# Designing a minibinder for a SUKH-4 family immunity protein

A phenylalanine ends the chain of the target, a SUKH-4 family immunity protein from Streptomycetaceae. With the preceding glycine and leucine, it forms a tail that offers both hydrophobic side chains and polar backbone groups.

Target sequence: MPQTLGELIRHDADDLAACALPDAARSTLTWAGLPADLPLFFSADRPDAPPAGGVLADLRTHLRAAGSGIEEPVLDVLAGWTRIGTDGFCVIAVQCTGDERGLGSVWAVHPRTGSGRYVNSSVSAFLLSLELLVTSRAAMPGMDPLAAGAAVTALQSGLAEIDPDAFHKDSTWWNVIVDQMWHGLF

Starting binder, 92 residues: SREERRRELEVLNAWTERNIANNKEALVDVAEQIEEVEFELAEARSSGSASPAEVRALERESDELVYFFERISYFKDERAKMLAERKRRSRQ

The two are predicted to dock like this:
Amino acid sequence: MPQTLGELIRHDADDLAACALPDAARSTLTWAGLPADLPLFFSADRPDAPPAGGVLADLRTHLRAAGSGIEEPVLDVLAGWTRIGTDGFCVIAVQCTGDERGLGSVWAVHPRTGSGRYVNSSVSAFLLSLELLVTSRAAMPGMDPLAAGAAVTALQSGLAEIDPDAFHKDSTWWNVIVDQMWHGLF
Amino acid sequence: SREERRRELEVLNAWTERNIANNKEALVDVAEQIEEVEFELAEARSSGSASPAEVRALERESDELVYFFERISYFKDERAKMLAERKRRSRQ
Repeated sequence: MPQTLGELIRHDADDLAACALPDAARSTLTWAGLPADLPLFFSADRPDAPPAGGVLADLRTHLRAAGSGIEEPVLDVLAGWTRIGTDGFCVIAVQCTGDERGLGSVWAVHPRTGSGRYVNSSVSAFLLSLELLVTSRAAMPGMDPLAAGAAVTALQSGLAEIDPDAFHKDSTWWNVIVDQMWHGLF
Repeated sequence: SREERRRELEVLNAWTERNIANNKEALVDVAEQIEEVEFELAEARSSGSASPAEVRALERESDELVYFFERISYFKDERAKMLAERKRRSRQ
């Protein structure tokens, strides 16, 4: 499990005390951690090389410090969300304010527009899903097209088993990844 | 073994090269779709016959296509870097 994802970045309870994170997300970040580097998919923020605004920054603070140029009404919605990493393009963040049903969910936030794409219902679901992704992709080089298609179908089913919300919304992060795998884009 | 490692690298490189080629094709296709949606959006804004909801739907479609273009471009560039580095190291 941890070896599959390589180095895992954990955070001290003191660093998490200032964050608005729900208890489940705190627990995952303290005890399990998130992968430091999954090429193409996700890199957790590192305390020794923090992003603009700091490690586990309020998302509005981060986006301002990064010079995003995002409109203030959009930044106001993102205030109180917590940045946890990047997928190489978008900021990956936890929703810590707003509707109670959405608290603790993970989103990919576009760094130039601030628009969000749903990822997972929790940080722990995100971590389990990344592990399944890495395991599934490791077997794909060398597969013929039929076997590759079956592997992508099995991956999608496993991701939905971990988190039914990963695919029930329009154009989620996982919908994009699975669709692109179907088309051999990665 | 050395031979086993070589075969694994060959499979991985071929798979990566195929992904990059697919990315390039997809970027062309998505760029064409963006141009088409931007034309439709300009027509809808100028004509007065399109409802505000129809204009917003075209705007969302354009935003989605731009997102796909940017993400596929990122994947292509990163995979090209990884492939080049992998080939460089294997020649040493």

All structures here are computed, and every statement about binding comes from a prediction for the interface, not a measurement. Each round modifies the reference, the best design so far. Target residues are identified as such; all others belong to the binder.

## Round 1: p.Asn19Lys + p.Ala26Val + p.Arg71Met

This variant scores far below the starting design. Originally, Asn19 and Ala26 in helix 1 rest against the target's tail, while Arg71 in helix 2 forms a salt bridge with target Asp87. The variant cannot be placed reliably, so the cause remains open.

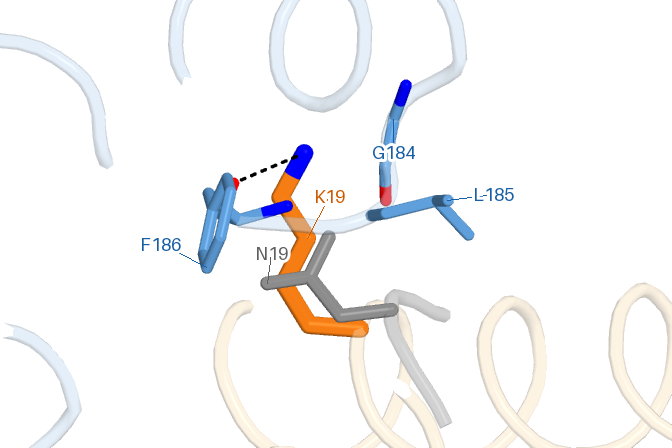
p.Asn19Lys beside target Gly184, Leu185 and Phe186, with the old side chain gray, the new one orange and target residues blue. These views use one predicted model apiece and draw its polar contacts as dashes; the discussion ignores those that don't recur across predictions.

## Round 2: p.Trp15Ile + p.Glu64Asp + p.Arg79Tyr

Predicted binding is much worse. In the reference, Trp15 meets target Pro141, Glu64 pairs with target Arg117, and Arg79 lies against target Leu40. No dependable complex emerges to show which change matters.

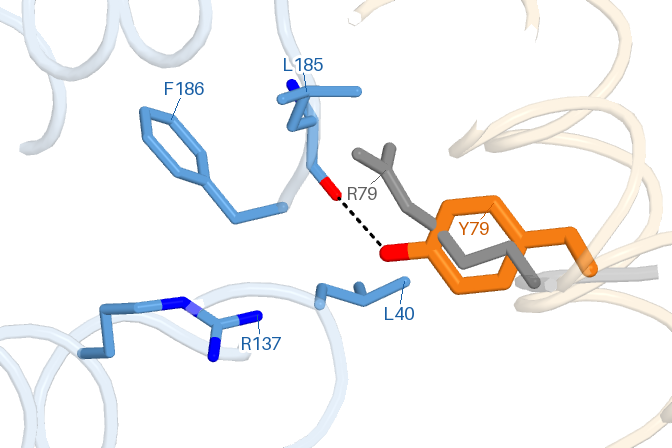
p.Arg79Tyr with target Leu40, Arg137, Leu185 and Phe186.

## Round 3: p.Val11Ala + p.Asn23Ser + p.Tyr67Met

The combination falls well below the reference. It trims side chains touching target Pro141 and Leu185 and removes the ring that meets target Phe89, Arg117 and Val176. Lost packing is plausible, but the new arrangement is too uncertain to confirm it.

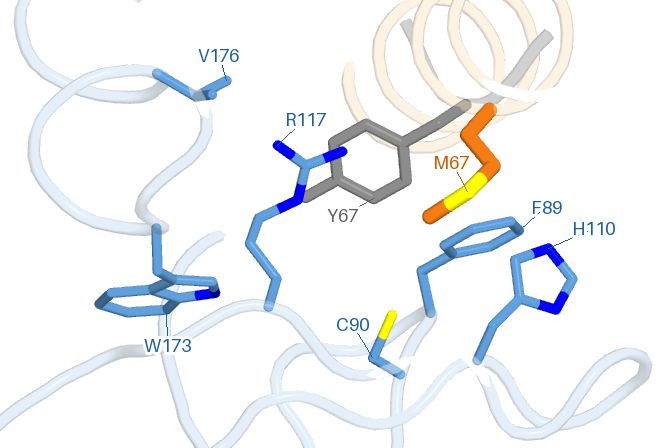
p.Tyr67Met among target Phe89, His110, Arg117 and Val176.

## Round 4: p.Arg79Gln

With glutamine at 79, the design is predicted to bind far better and becomes the reference. This helix 2 residue keeps its contact with target Leu40, adds target Phe186, and hydrogen-bonds to the backbone of target Leu185. The shorter, neutral amide probably suits these hydrophobic surroundings better than arginine.

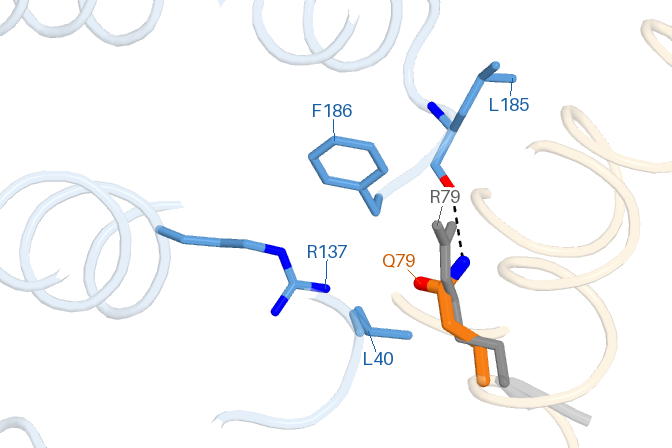
p.Arg79Gln with target Leu40, Leu185 and Phe186.

## Round 5: p.Asn22Leu + p.Glu64Gln + p.Glu70Lys + p.Phe75Leu

Together these score far below the reference. Leu22 loses asparagine's hydrogen bond to the backbone of target Gly184, and Gln64 loses the salt bridge to target Arg117. Reversing the charge at 70 removes bonds to target His110 and Arg112. Leu75 keeps its predecessor's partners, so the polar losses are likelier causes.

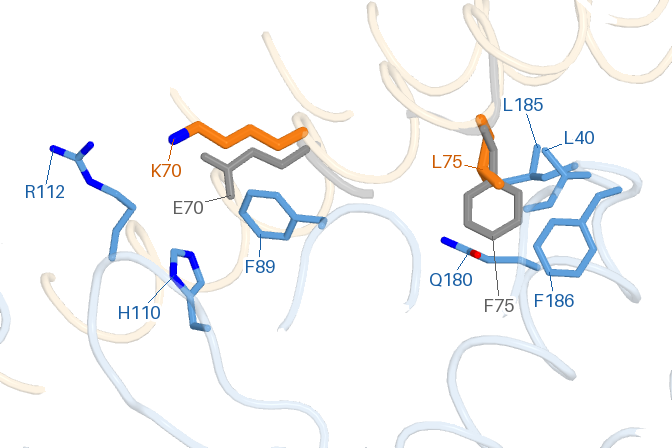
p.Phe75Leu + p.Glu70Lys with target Leu40, His110, Arg112 and Phe186.

## Round 6: p.Trp15Lys

Lysine alone makes predicted binding far worse. Tryptophan spreads from helix 1 across target Arg137, Met140, Pro141 and Phe186, whereas lysine only grazes the last. Val11 also parts from target Pro141. A flexible, charged chain apparently cannot replace the broad ring.

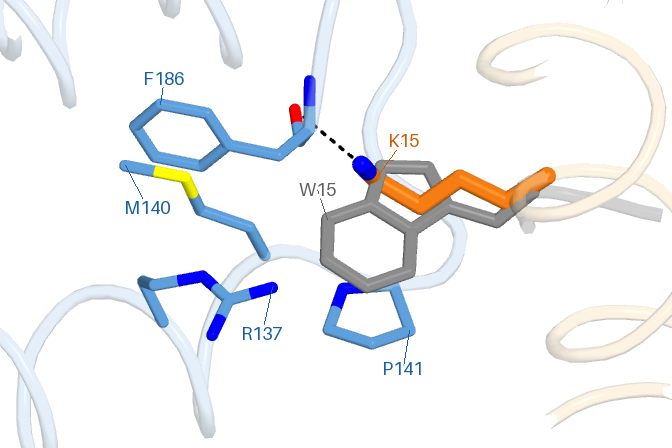
p.Trp15Lys facing target Arg137, Met140, Pro141 and Phe186.

## Round 7: p.Asn23Ser + p.Tyr67Trp + p.Phe75Arg

This set scores above the reference and is carried forward. Ser23 preserves the hydrogen bond to the backbone of target Leu185. Trp67 stays against target Arg117 but trades target Phe89 and Val176 for target Cys90, His110, Ser115 and Gly116. Arg75 retains phenylalanine's packing and adds a hydrogen bond to the backbone of target Leu40. The larger ring and new bond may both help; neither is tested alone.

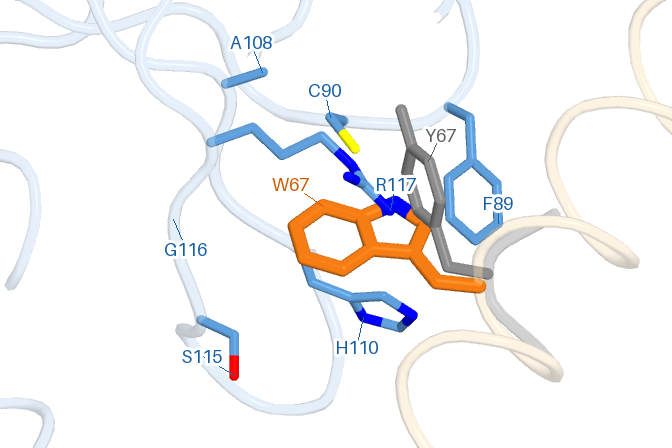
p.Tyr67Trp with target Cys90, His110, Ser115, Gly116 and Arg117.

## Round 8: p.Leu12Val + p.Glu64Ala + p.Tyr74Arg + p.Arg75Lys

The result is predicted to bind worse. Val12 still meets target Pro141 and Lys75 keeps the backbone bond, but Ala64 cannot form a salt bridge. Where Tyr74 lay against target Gly88, arginine brings positive charge near target Arg112, which may repel it.

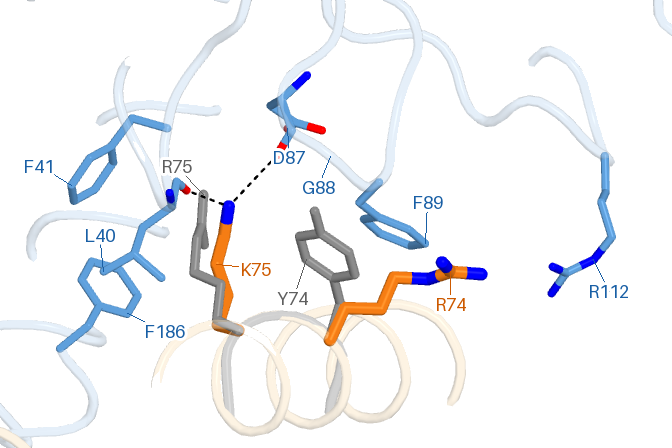
p.Arg75Lys + p.Tyr74Arg with target Leu40, Gly88, Phe89 and Arg112.

## Round 9: p.Asn22Arg + p.Ser23Thr + p.Ala26Ile

These helix 1 substitutions score far below the reference. The backbone bond from position 22 shifts from target Gly184 to target His183, and Thr23 loses the bond to target Leu185, which Ile26 still touches. Contacts from Glu64 and Phe68 also disappear, suggesting that added bulk beside the tail displaces the binder.

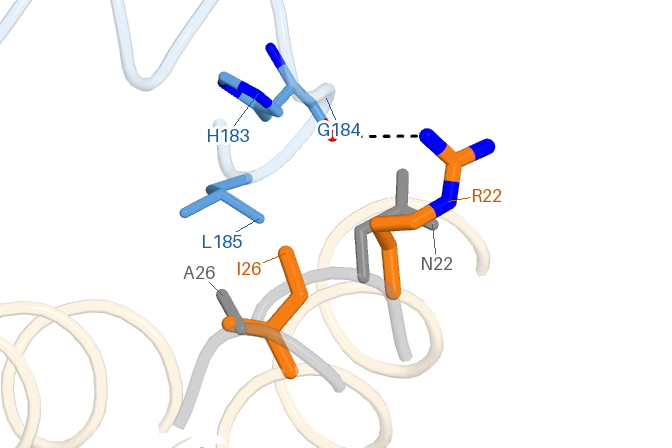
p.Asn22Arg + p.Ala26Ile along target His183, Gly184 and Leu185.

## Round 10: p.Phe68Met + p.Arg71Lys + p.Ile72Glu

Much worse binding is predicted. In the reference, Phe68 meets target Val176, Arg71 pairs with target Asp87, and Ile72 touches target Leu185. A carboxylate beside that leucine could be costly, although no trustworthy placement is available to check this.

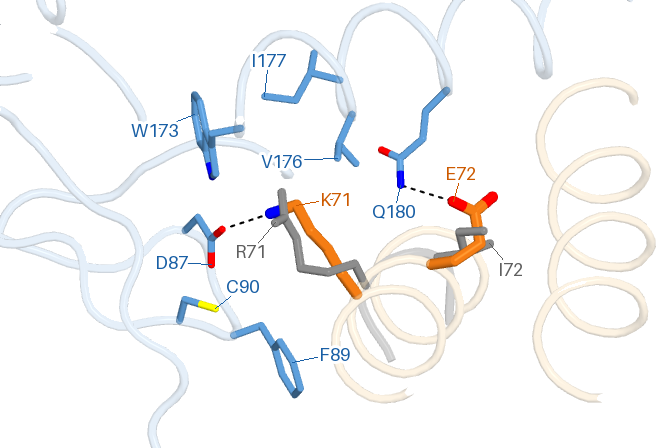
p.Arg71Lys + p.Ile72Glu with target Asp87, Phe89 and Gln180.

## Round 11: p.Leu12Phe + p.Ser23Asn + p.Glu78Ala + p.Met82Gln

The design lands far below the reference. Phe12 and Asn23 retain their positions' contacts, and position 78 remains peripheral. Gln82 only brushes target Pro39 and Leu40, where methionine nestled, and Ile72 leaves target Leu185. Reduced hydrophobic contact may contribute.

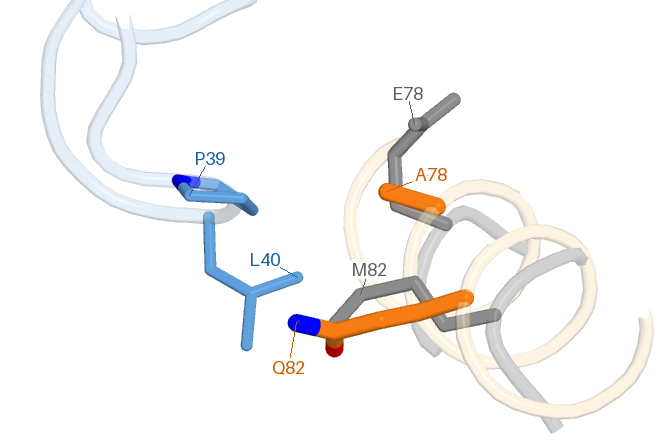
p.Met82Gln + p.Glu78Ala beside target Pro39 and Leu40.

## Round 12: p.Asn19Met

The methionine variant is predicted to bind worse. Both side chains meet target Leu185 and Phe186, but Ser23 now loses its backbone bond and Gln79 its contact with target Phe186. The longer chain seems to disturb its neighbours around the tail.

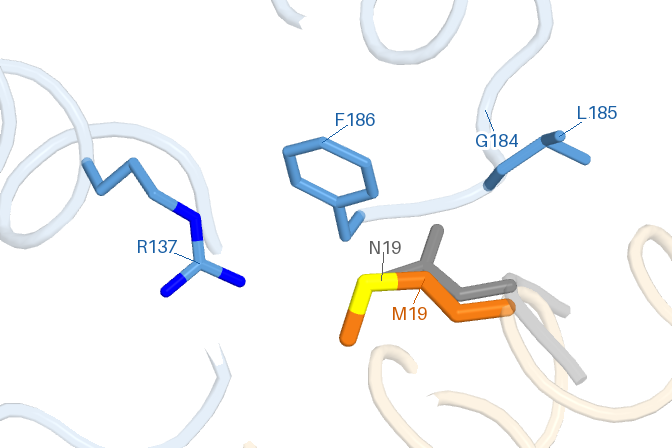
p.Asn19Met with target Gly184, Leu185 and Phe186.

## Round 13: p.Glu38Ser + p.Phe68Asp + p.Arg71Met + p.Ser73Arg

Scoring above the reference, this design replaces it. Asp68 exchanges contact with target Val176 for a salt bridge to target Arg117, a plausible but unisolated source of the gain. Met71 gives up the bridge to target Asp87 while staying against target Phe89, so this substitution, also present in round 1, is acceptable here. Positions 38 and 73 make no lasting target contact before or after.

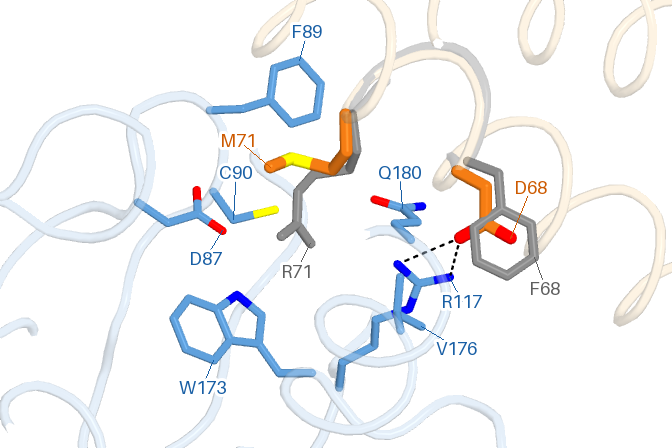
p.Arg71Met + p.Phe68Asp with target Asp87, Phe89, Arg117 and Val176.

## Round 14: p.Ser23Tyr

Tyrosine puts the design far below the reference. It keeps the backbone bond and adds packing against target Leu185, yet Ile72, Arg75 and Gln79 lose packing against target Gln180, Leu40 and Phe186, respectively. Accommodating the ring may unsettle helix 2.

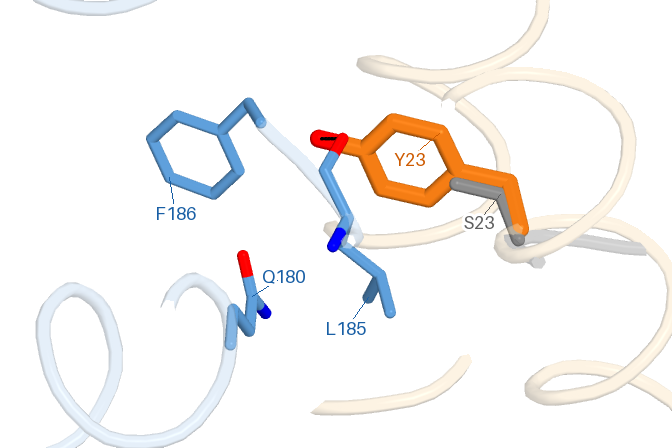
p.Ser23Tyr near target Gln180, Leu185 and Phe186.

## Round 15: p.Glu64Ala

Alanine leaves predicted binding about unchanged, and the reference stays. The salt bridge from position 64 to target Arg117 disappears at little apparent cost, perhaps because Asp68 also pairs with that arginine.

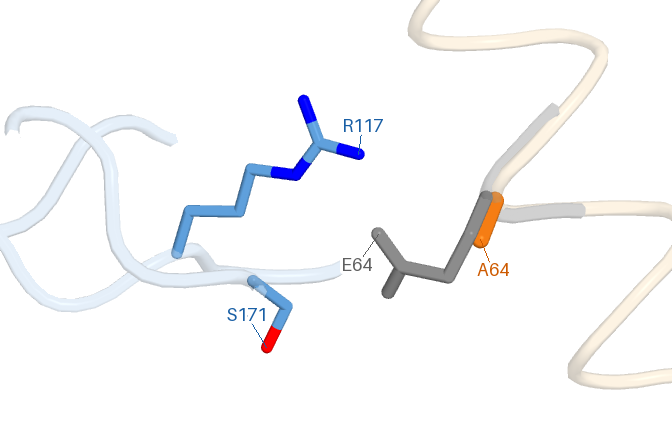
p.Glu64Ala beside target Arg117 and Ser171.

## Round 16: p.Asn19Ser + p.Glu64Gln + p.Ile72Ala

This variant scores roughly level with the reference and is not adopted. Ser19 and Ala72 only skim the tail that their predecessors pressed against, while Gln64 replaces the salt bridge to target Arg117 with a hydrogen bond. A new contact between Arg75 and target Ile177 may compensate.

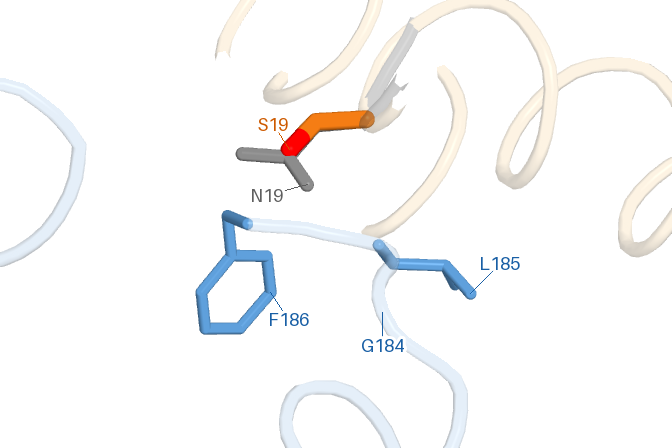
p.Asn19Ser with target Gly184, Leu185 and Phe186.

## The resulting design

The best design comes from round 13, retains the substitutions of rounds 4 and 7, and is predicted to bind far better than the start.

Final sequence: SREERRRELEVLNAWTERNIANSKEALVDVAEQIEEVSFELAEARSSGSASPAEVRALERESDELVWDFEMIRYRKDEQAKMLAERKRRSRQ

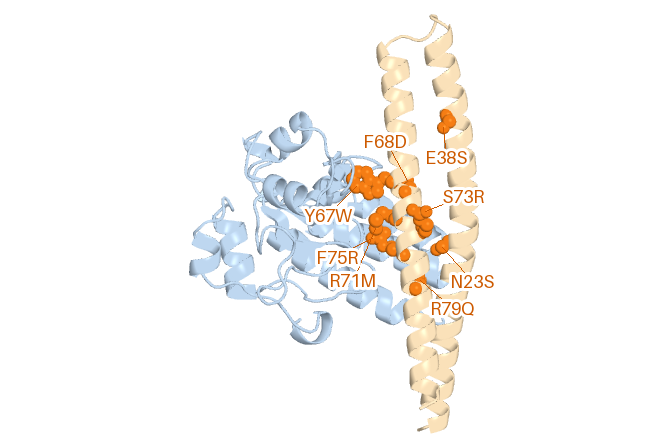
The final complex, with the target pale blue, the binder pale orange and side chains that differ from the start as orange spheres.

## What this target wants

The predictions favor tryptophan at 15 against target Met140 and Pro141, and glutamine at 79 bonding to the tail's backbone; single substitutions support both. Compact polar residues at 19, 22 and 23 also suit the tail.

Grouped substitutions give less direct support for Trp67 against the target's strands, Asp68 and Glu70 opposite target Arg117 and Arg112, and Arg75 and Met82 around target Leu40. With Asp68 present, position 64 need not be acidic.

The predictions argue against lysine at 15, methionine at 19 and bulk at 23 and, more tentatively, against positive charge at 70 or 74 near target Arg112.